# Fitting a nanobody to a helical surface of a PIN domain protein

A largely apolar helical surface offers a binder few polar anchors, so recognition must rest mostly on burying side chains against one another without crowding them. This was the problem posed by the target, a predicted nucleic acid-binding protein from Eubacteriales that contains a PIN domain.

Target sequence: MIICNSGPLITLSKIGYLHLLPAIFGRIFIPEAVYNEVVENGAGLPGAEEVRNADFIRVLKVENQLAVNILLGHLDLGETEVIVLAKEKNAKAVLLDDRKARTYARGADIEVFGTMFVLYSGLRRGLIKDSYEELLTKLHRAGMRIADHIVARLYEQ

Starting nanobody (VHH): QVQLQESGGGLVQAGGSLRLSCAGSGRTLNTYILAWFRQAPGKEREFVSSITRFSDVTVYRDSVKGRFTIARDNAANAVYLQMNSLKPEDTAVYYCAAYDVLSGQGYWGQGTQVTVSS

A model of the two together, with the target as the first chain:
């Protein structure tokens, strides 16, 4: 079971690679806070229609409100619900890009993947046809700040 | 199996101070995020403050910043809330809470009444 935050959904949608998620992970789970952020509050923005229409995405409700309320002091609502939902469901991994959120997830004994892992896996599976320069341009336009050498390492097979 | 017991509540005049204590029993709290919540009559329980297991990161509700200080004492298995410059709107039952991110387990205390008179 893989639980995804809004960041990876939005970035992958912007660069046209949202469908890497089912190819790598199969079914993806998101908490209600992430769905609301991307689909409802983000209506008309990149990711909203893609996530709304994705049959590989399941939305789940977080039950442990004590945990949510405590962690909201430290993380945003989407990140909080990803981590709390992962503990509730005994999920083995989450998709999180924010450094602070990743640290909390690792402290909860949850494996952490990010957007760069998804891109790496997509390249190794032959699912990304973009060249290094094309992918770097797409990531830049999507607002993802990443060092060129990290993107170049994705192509070092 | 964790029990949390608050103490130190009472009646105080506006501008005064109180120190709340919360003692844990049954299990050490040193790996827990510890927090204070409060509930005024007819209102929902609201977050006041929290402190991470390393005592280096604290969070405060905006309305209490600069007036309240949370602290933990792992040797005493306790968390404290120092409340200064108290206002009538601080009147509530104050609850201690603990959450262990690793186990996913969380606990509430019994609550202690704080009443601030004008």
């Amino acid at each position: 079971m893989i639980i995804c935050n809004s960041g990876p959904l939005i970035t992958l949608s912007k660069i046209g690679y949202l469908h890497l998620l089912p190819a790598i992970f199969g079914r993806i789970f998101i908490p209600e806070a992430v769905y609301n952020e991307v689909v409802e509050n983000g209506a008309g923005l990149p990711g909203a229609e893609e996530v709304r229409n994705a049959d590989f995405i399941r939305v789940l409700k977080v039950e442990n409100q004590l945990a949510v309320n405590i962690l909201l002091g430290h993380l945003d609502l989407g990140e909080t619900e990803v981590i709390v939902l992962a503990k509730e469901k005994n999920a083995k991994a989450v998709l999180l890009d924010d450094r602070k959120a990743r640290t909390y997830a690792r402290g909860a004994d949850i494996e952490v993947f990010g957007t760069m892992f998804v891109l790496y896996s997509g390249l190794r599976r032959g699912l990304i046809k973009d060249s290094y320069e094309e992918l770097l341009t797409k990531l830049h336009r999507a607002g993802m700040r990443i060092a060129d050498h990290i993107v170049a390492r994705l192509y070092e097979q | 199996q964790v029990q949390l017991q608050e103490s130190g509540g009472g009646l105080v005049q506006a501008g005064g101070s109180l120190r709340l204590s919360c003692a844990g029993s049954g299990r050490t709290l040193n790996t827990y995020i510890l927090a204070w919540f409060r509930q005024a009559p007819g209102k929902e329980r609201e977050f006041v403050s929290s402190i991470t297991r390393f005592s280096d990161v604290t969070v405060y509700r905006d309305s209490v910043k600069g007036r309240f200080t949370i602290a933990r004492d792992n040797a005493a298995n306790a968390v404290y809330l120092q409340m200064n410059s108290l206002k009538p709107e601080d009147t509530a039952v104050y609850y201690c809470a603990a959450y262990d991110v690793l186990s996913g387990q969380g606990y509430w205390g019994q609550g202690t009444q704080v009443t601030v008179s004008s």

Residues are numbered sequentially along each chain, without an antibody numbering scheme. Every structure and outcome below reflects a computed view of the interface, and none was measured in the laboratory.

At the start, the binder's Ile33, Phe37, Tyr99 and Trp108 covered the target helix spanning Leu66 to Leu71. Binder Ser50 and Val59 met the target's His74, while binder Val101 and Leu102 lay against its Ala108. Each round applied script-chosen mutations to the current lead, the best design so far.

## Round 1. Val57Ser

Val57Ser in the binder's CDR2 left predicted binding flat against the starting design. Valine had only grazed the target's His74, and the smaller, polar serine did no more than brush His74 and Tyr104. Although binder Thr52 came to rest on that histidine, the mutation was not kept.

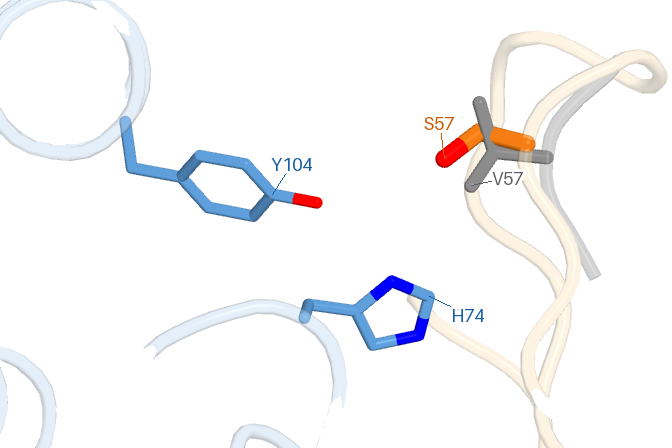
Val57Ser, with the old side chain in gray, the new one in orange and target His74 and Tyr104 in blue. These views use one predicted model apiece and draw its polar contacts as dashes; the text counts only contacts that most of the models share.

## Round 2. Ile33Val, Val57Ser and Leu102Val

For Ile33Val, Val57Ser and Leu102Val together, modelling indicated improved binding. In CDR1, Val33 retained isoleucine's contact with target Ile70, and in CDR2, Ser57 now hydrogen-bonded to target His74. In CDR3, Val102 gave up target Ala108 but kept its backbone hydrogen bond to Lys87.

Elsewhere, binder Phe37 reached target Leu66, Ser50 bonded to the backbone of target Ile70, and Thr52 met target His74. Shorter side chains may have let the surfaces settle closer, but no single mutation could be credited. All three were carried forward.

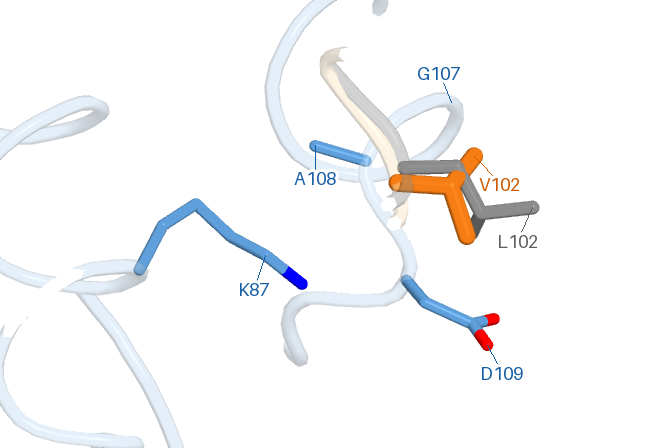
Leu102Val beside target Lys87, Gly107, Ala108 and Asp109.

## Round 3. Val101Leu

Val101Leu in CDR3 was read as a probable gain in predicted affinity. Valine had rested on target Ala108, whereas the longer leucine also reached Leu71, plausibly burying more apolar surface between the target's helices. Binder Phe54 gained target Thr103 and Tyr104, though Ser57 lost its bond to target His74. This design became the current lead.

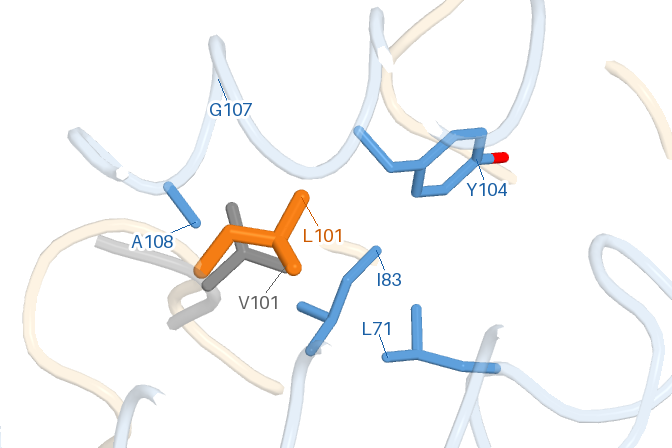
Val101Leu among target Leu71, Ile83, Tyr104 and Ala108.

## Round 4. Arg53Lys

With Arg53Lys in CDR2, computed binding was level with the current lead. Arginine had merely skimmed target Gly107, and lysine, which preserves the positive charge, found no lasting contact. The lead was unchanged.

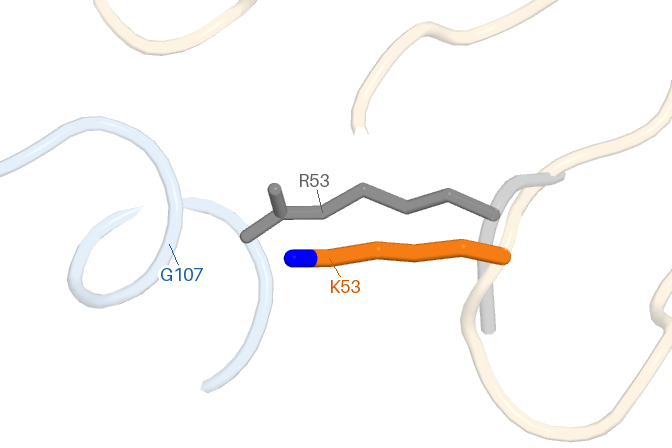
Arg53Lys near target Gly107.

## Round 5. Leu101Ile

The prediction for Leu101Ile was impaired binding. Isoleucine kept target Ala108 but exchanged Leu71 for Ile83 and Tyr104, and binder Phe54 lost target Thr103. Because the two isomers are equally large, shape was the likely cause: isoleucine branches nearer the backbone. Leucine was retained.

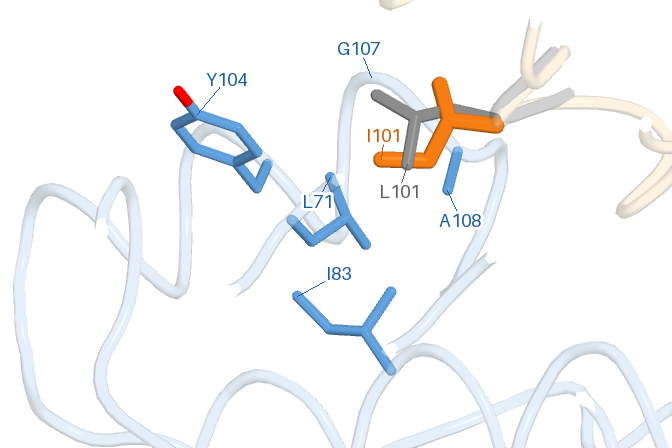
Leu101Ile with target Leu71, Ile83, Tyr104 and Ala108.

## Round 6. Ala98Ile

Ala98Ile, at the base of CDR3, probably cost affinity in the model. Both residues made only glancing contact with target Leu66 and Ile70, so the contacts did not explain the loss. Alanine stayed.

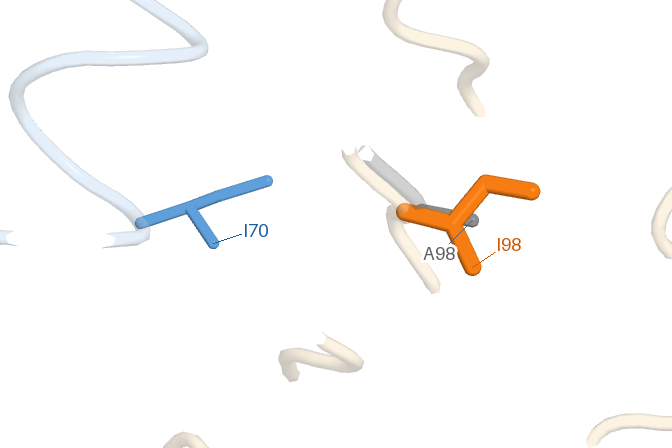
Ala98Ile near target Ile70.

## Round 7. Asn30Ser, Arg53Ala and Val102Leu

Asn30Ser, Arg53Ala and Val102Leu held predicted binding flat. Binder position 30 in CDR1 remained clear of the target, and Ala53 lost a faint contact with target Gly107. The restored Leu102 regained target Ala108 and kept the bond to Lys87, which uses the binder's backbone. Binder Phe54 slipped off target Thr103. None of the mutations was adopted.

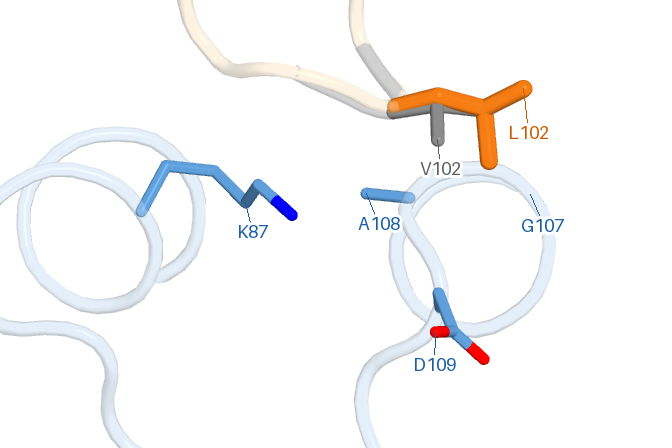
Val102Leu beside target Lys87, Ala108 and Asp109.

## Round 8. Leu101Tyr

Modelling of Leu101Tyr gave severely impaired binding. Tyrosine lay against target Tyr104, Gly107 and Ala108 and hydrogen-bonded to the Tyr104 backbone, yet both it and binder Tyr99 lost target Leu71. The ring was probably too large for the space leucine had filled, and the new bond did not compensate. The lead stood.

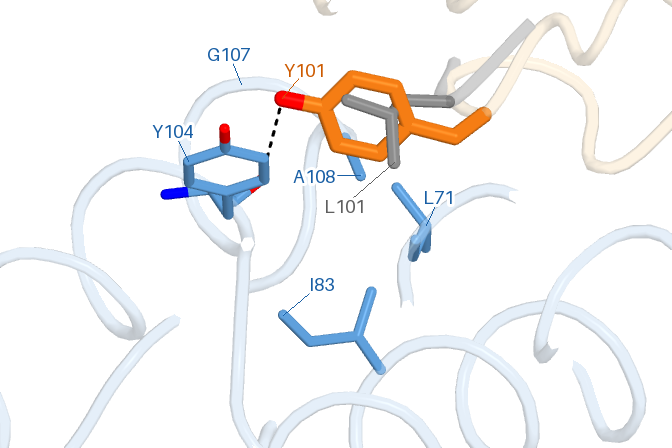
Leu101Tyr among target Leu71, Tyr104, Gly107 and Ala108.

## Round 9. Gly106Ile

Gly106Ile in CDR3 appeared to raise predicted affinity. Glycine, having no side chain, had scarcely reached target Leu66, whereas isoleucine covered Leu66, Ala67 and Ile70, presumably shielding more of that apolar helix from water. Binder Phe47, Ser50 and Phe54 also gained packing against target Asn69, Ile70 and Gly107, respectively. The mutation joined the current lead.

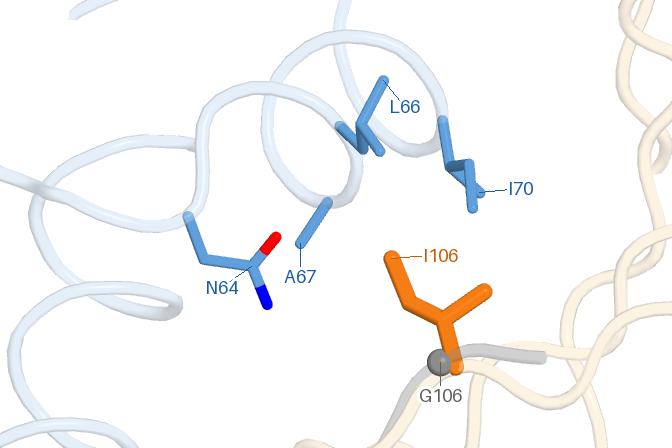
Gly106Ile with target Asn64, Leu66, Ala67 and Ile70.

## Round 10. Val33Leu

Val33Leu in CDR1 moved computed binding neither up nor down. Valine by now touched both Ile70 and Leu71 of the target, and leucine held only Ile70, suggesting some latitude among aliphatic residues here. Valine remained.

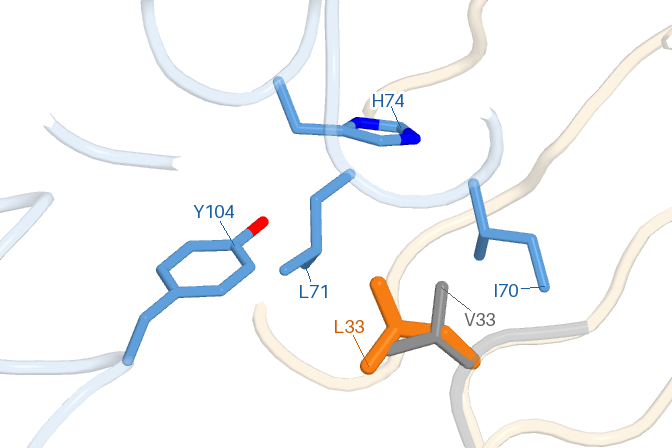
Val33Leu near target Ile70, Leu71, His74 and Tyr104.

## Round 11. Tyr99Phe, Leu101Tyr and Ser103Val

For Tyr99Phe, Leu101Tyr and Ser103Val, all in CDR3, the model returned greatly impaired binding. Phe99 preserved the contacts with target Ala67, Ile70 and Leu71, and Val103, like serine, hardly met target Lys87. Tyr101 again traded target Leu71 for Tyr104 and Gly107.

Binder Val102 gained target Ala108, but Val33 lost target Leu71, Phe54 lost target Thr103, and Thr52 lost a hydrogen bond that the lead made to target Tyr104. Round 8 made Tyr101 the likeliest cause, without clearing the other mutations. The set was discarded.

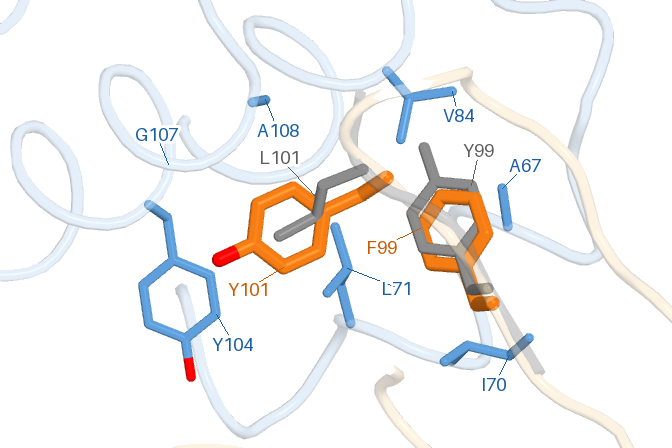
Leu101Tyr and Tyr99Phe with target Ala67, Ile70, Leu71, Tyr104 and Ala108.

## Round 12. Leu101Lys

Leu101Lys was judged a probable loss in modelled affinity. Lysine left target Leu71 and ran along Tyr104, Gly107 and Ala108. Binder Thr52 lost its bond to target Tyr104, and Phe54 parted from target Thr103 and Gly107. A charged amine was presumably ill suited to these apolar surroundings, and leucine was kept.

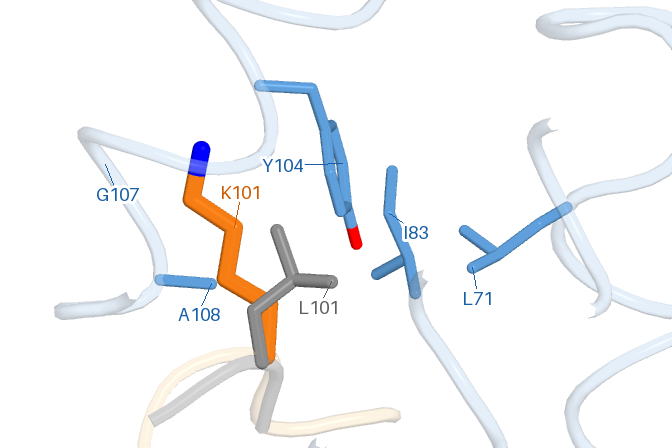
Leu101Lys among target Leu71, Tyr104, Gly107 and Ala108.

## Round 13. Leu101Trp

Leu101Trp sent predicted binding sharply down. Tryptophan retained target Leu71 and Ala108 and added Tyr104, while binder Thr52 exchanged its hydrogen bond to that tyrosine for simple packing. Reaching target Leu71 was therefore not sufficient, and the bulky indole probably disturbed the surrounding fit. The lead was unchanged.

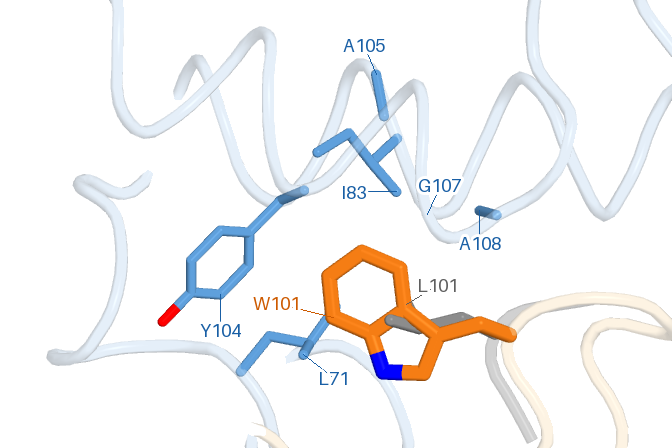
Leu101Trp with target Leu71, Tyr104, Ala105 and Ala108.

## Round 14. Tyr32Met, Thr52Asn and Asp56Ser

The computed result for Tyr32Met, Thr52Asn and Asp56Ser was essentially unaltered binding. Binder positions 32 in CDR1 and 56 in CDR2 had no stable contact before or after. Threonine had leaned on target His74 and bonded to Tyr104, whereas Asn52 only brushed them. Binder Phe54 also lost target Thr103, Tyr104 and Gly107, so these CDR2 contacts seemed to contribute little. The mutations were not retained.

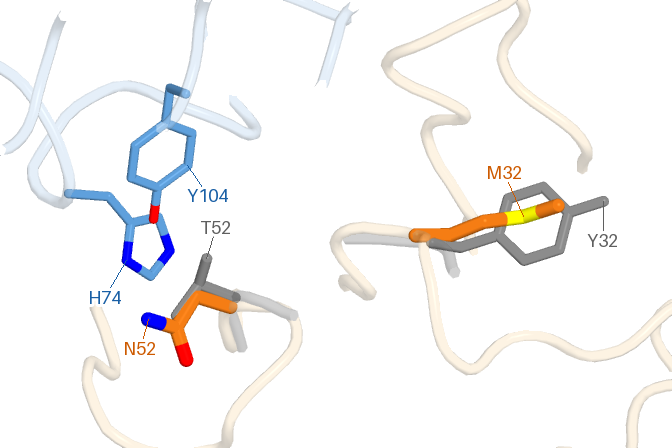
Thr52Asn and Tyr32Met with target His74 and Tyr104.

## Round 15. Leu101Tyr

Leu101Tyr, now alone on the lead carrying Ile106, read as a large loss in predicted affinity. The ring touched target Tyr104 and Ala108 but no longer Leu71. Binder Thr52 lost its bond to target Tyr104, and Phe54 lost target Thr103 and Gly107. Added packing elsewhere had evidently not made tyrosine tolerable, and leucine stayed.

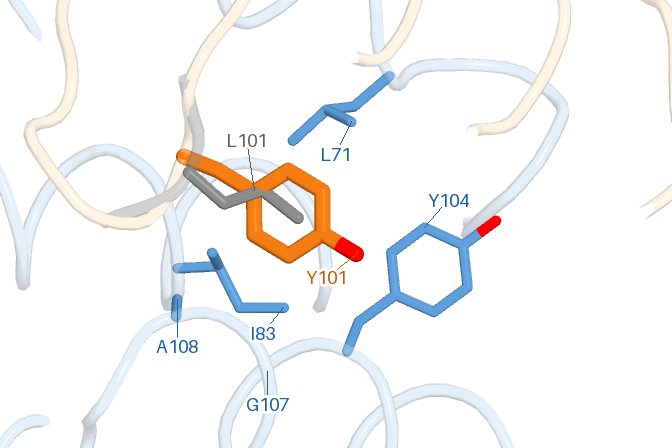
Leu101Tyr beside target Leu71, Ile83, Tyr104 and Ala108.

## Round 16. Thr52Asn, Arg53Pro and Phe54Ser

Thr52Asn, Arg53Pro and Phe54Ser in CDR2 left modelled binding about level. Asn52 again only grazed target His74 and Tyr104, and neither Pro53 nor Ser54 held a steady contact. The phenyl ring that had covered target Thr103, Tyr104 and Gly107 thus appeared dispensable, at least in this combination. The lead stood.

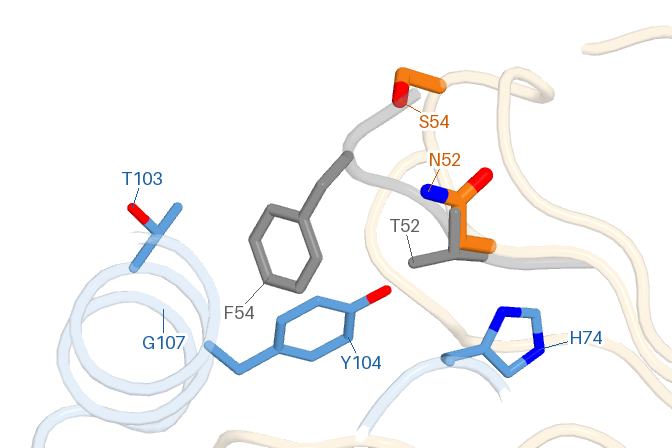
Thr52Asn and Phe54Ser with target His74, Thr103, Tyr104 and Gly107.

## Round 17. Ser57Thr

For Ser57Thr in CDR2, the prediction was binding much as before. Serine was again hydrogen-bonded to target His74 in the current lead, but threonine, despite its hydroxyl, made only slight contact. Binder Ser50 and Phe54 lost packing against target Ile70 and Gly107, respectively, at no evident cost. Serine was kept.

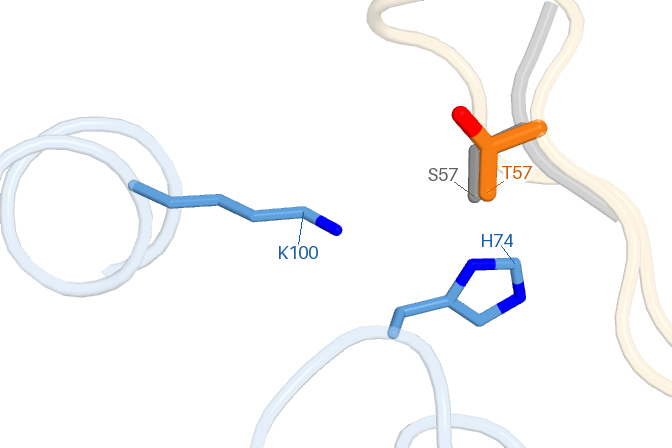
Ser57Thr near target His74 and Lys100.

## What the target wants from a binder

The best design was that of round 9, carrying Ile33Val, Val57Ser, Val101Leu, Leu102Val and Gly106Ile. It was predicted to bind far better than the start, with a confidently modelled interface.

Final sequence: QVQLQESGGGLVQAGGSLRLSCAGSGRTLNTYVLAWFRQAPGKEREFVSSITRFSDSTVYRDSVKGRFTIARDNAANAVYLQMNSLKPEDTAVYYCAAYDLVSGQIYWGQGTQVTVSS

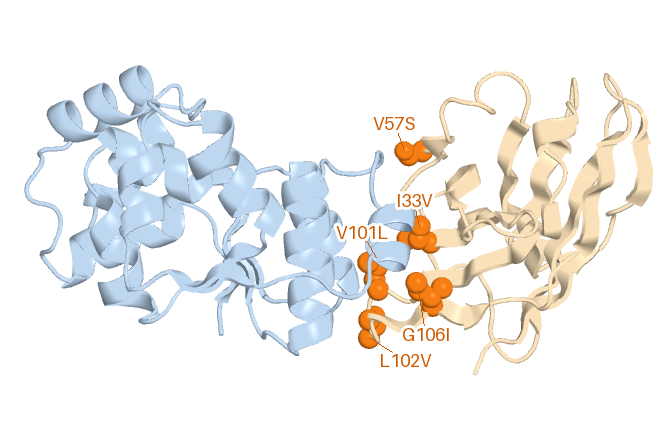
The final complex, with the target in pale blue, the binder in pale orange and side chains that differ from the start as orange spheres.

The predictions favored broad apolar coverage of the target's Leu66, Ala67, Ile70 and Leu71. The binder supplied this through the aromatic Phe37, Phe47, Tyr99 and Trp108 and the aliphatic Val33, Ala35, Leu101 and Ile106. The clearest preferences were for isoleucine over glycine at 106 and for leucine at 101, where it bridged target Leu71 and Ala108.

Polar contacts bordered this core. Binder Ser50, never varied, bonded to target His74 and the Ile70 backbone, while the backbone of binder position 102 bonded to target Lys87 with either valine or leucine present. Binder positions 52 to 54 and 57 tolerated the substitutions tried, even when contacts disappeared.

The predictions argued against isoleucine in place of binder Ala98 and against every alternative to leucine tried at 101. There, the β-branched valine and isoleucine and the charged lysine were plainly less favorable, and the large rings of tyrosine and tryptophan were the most important to avoid.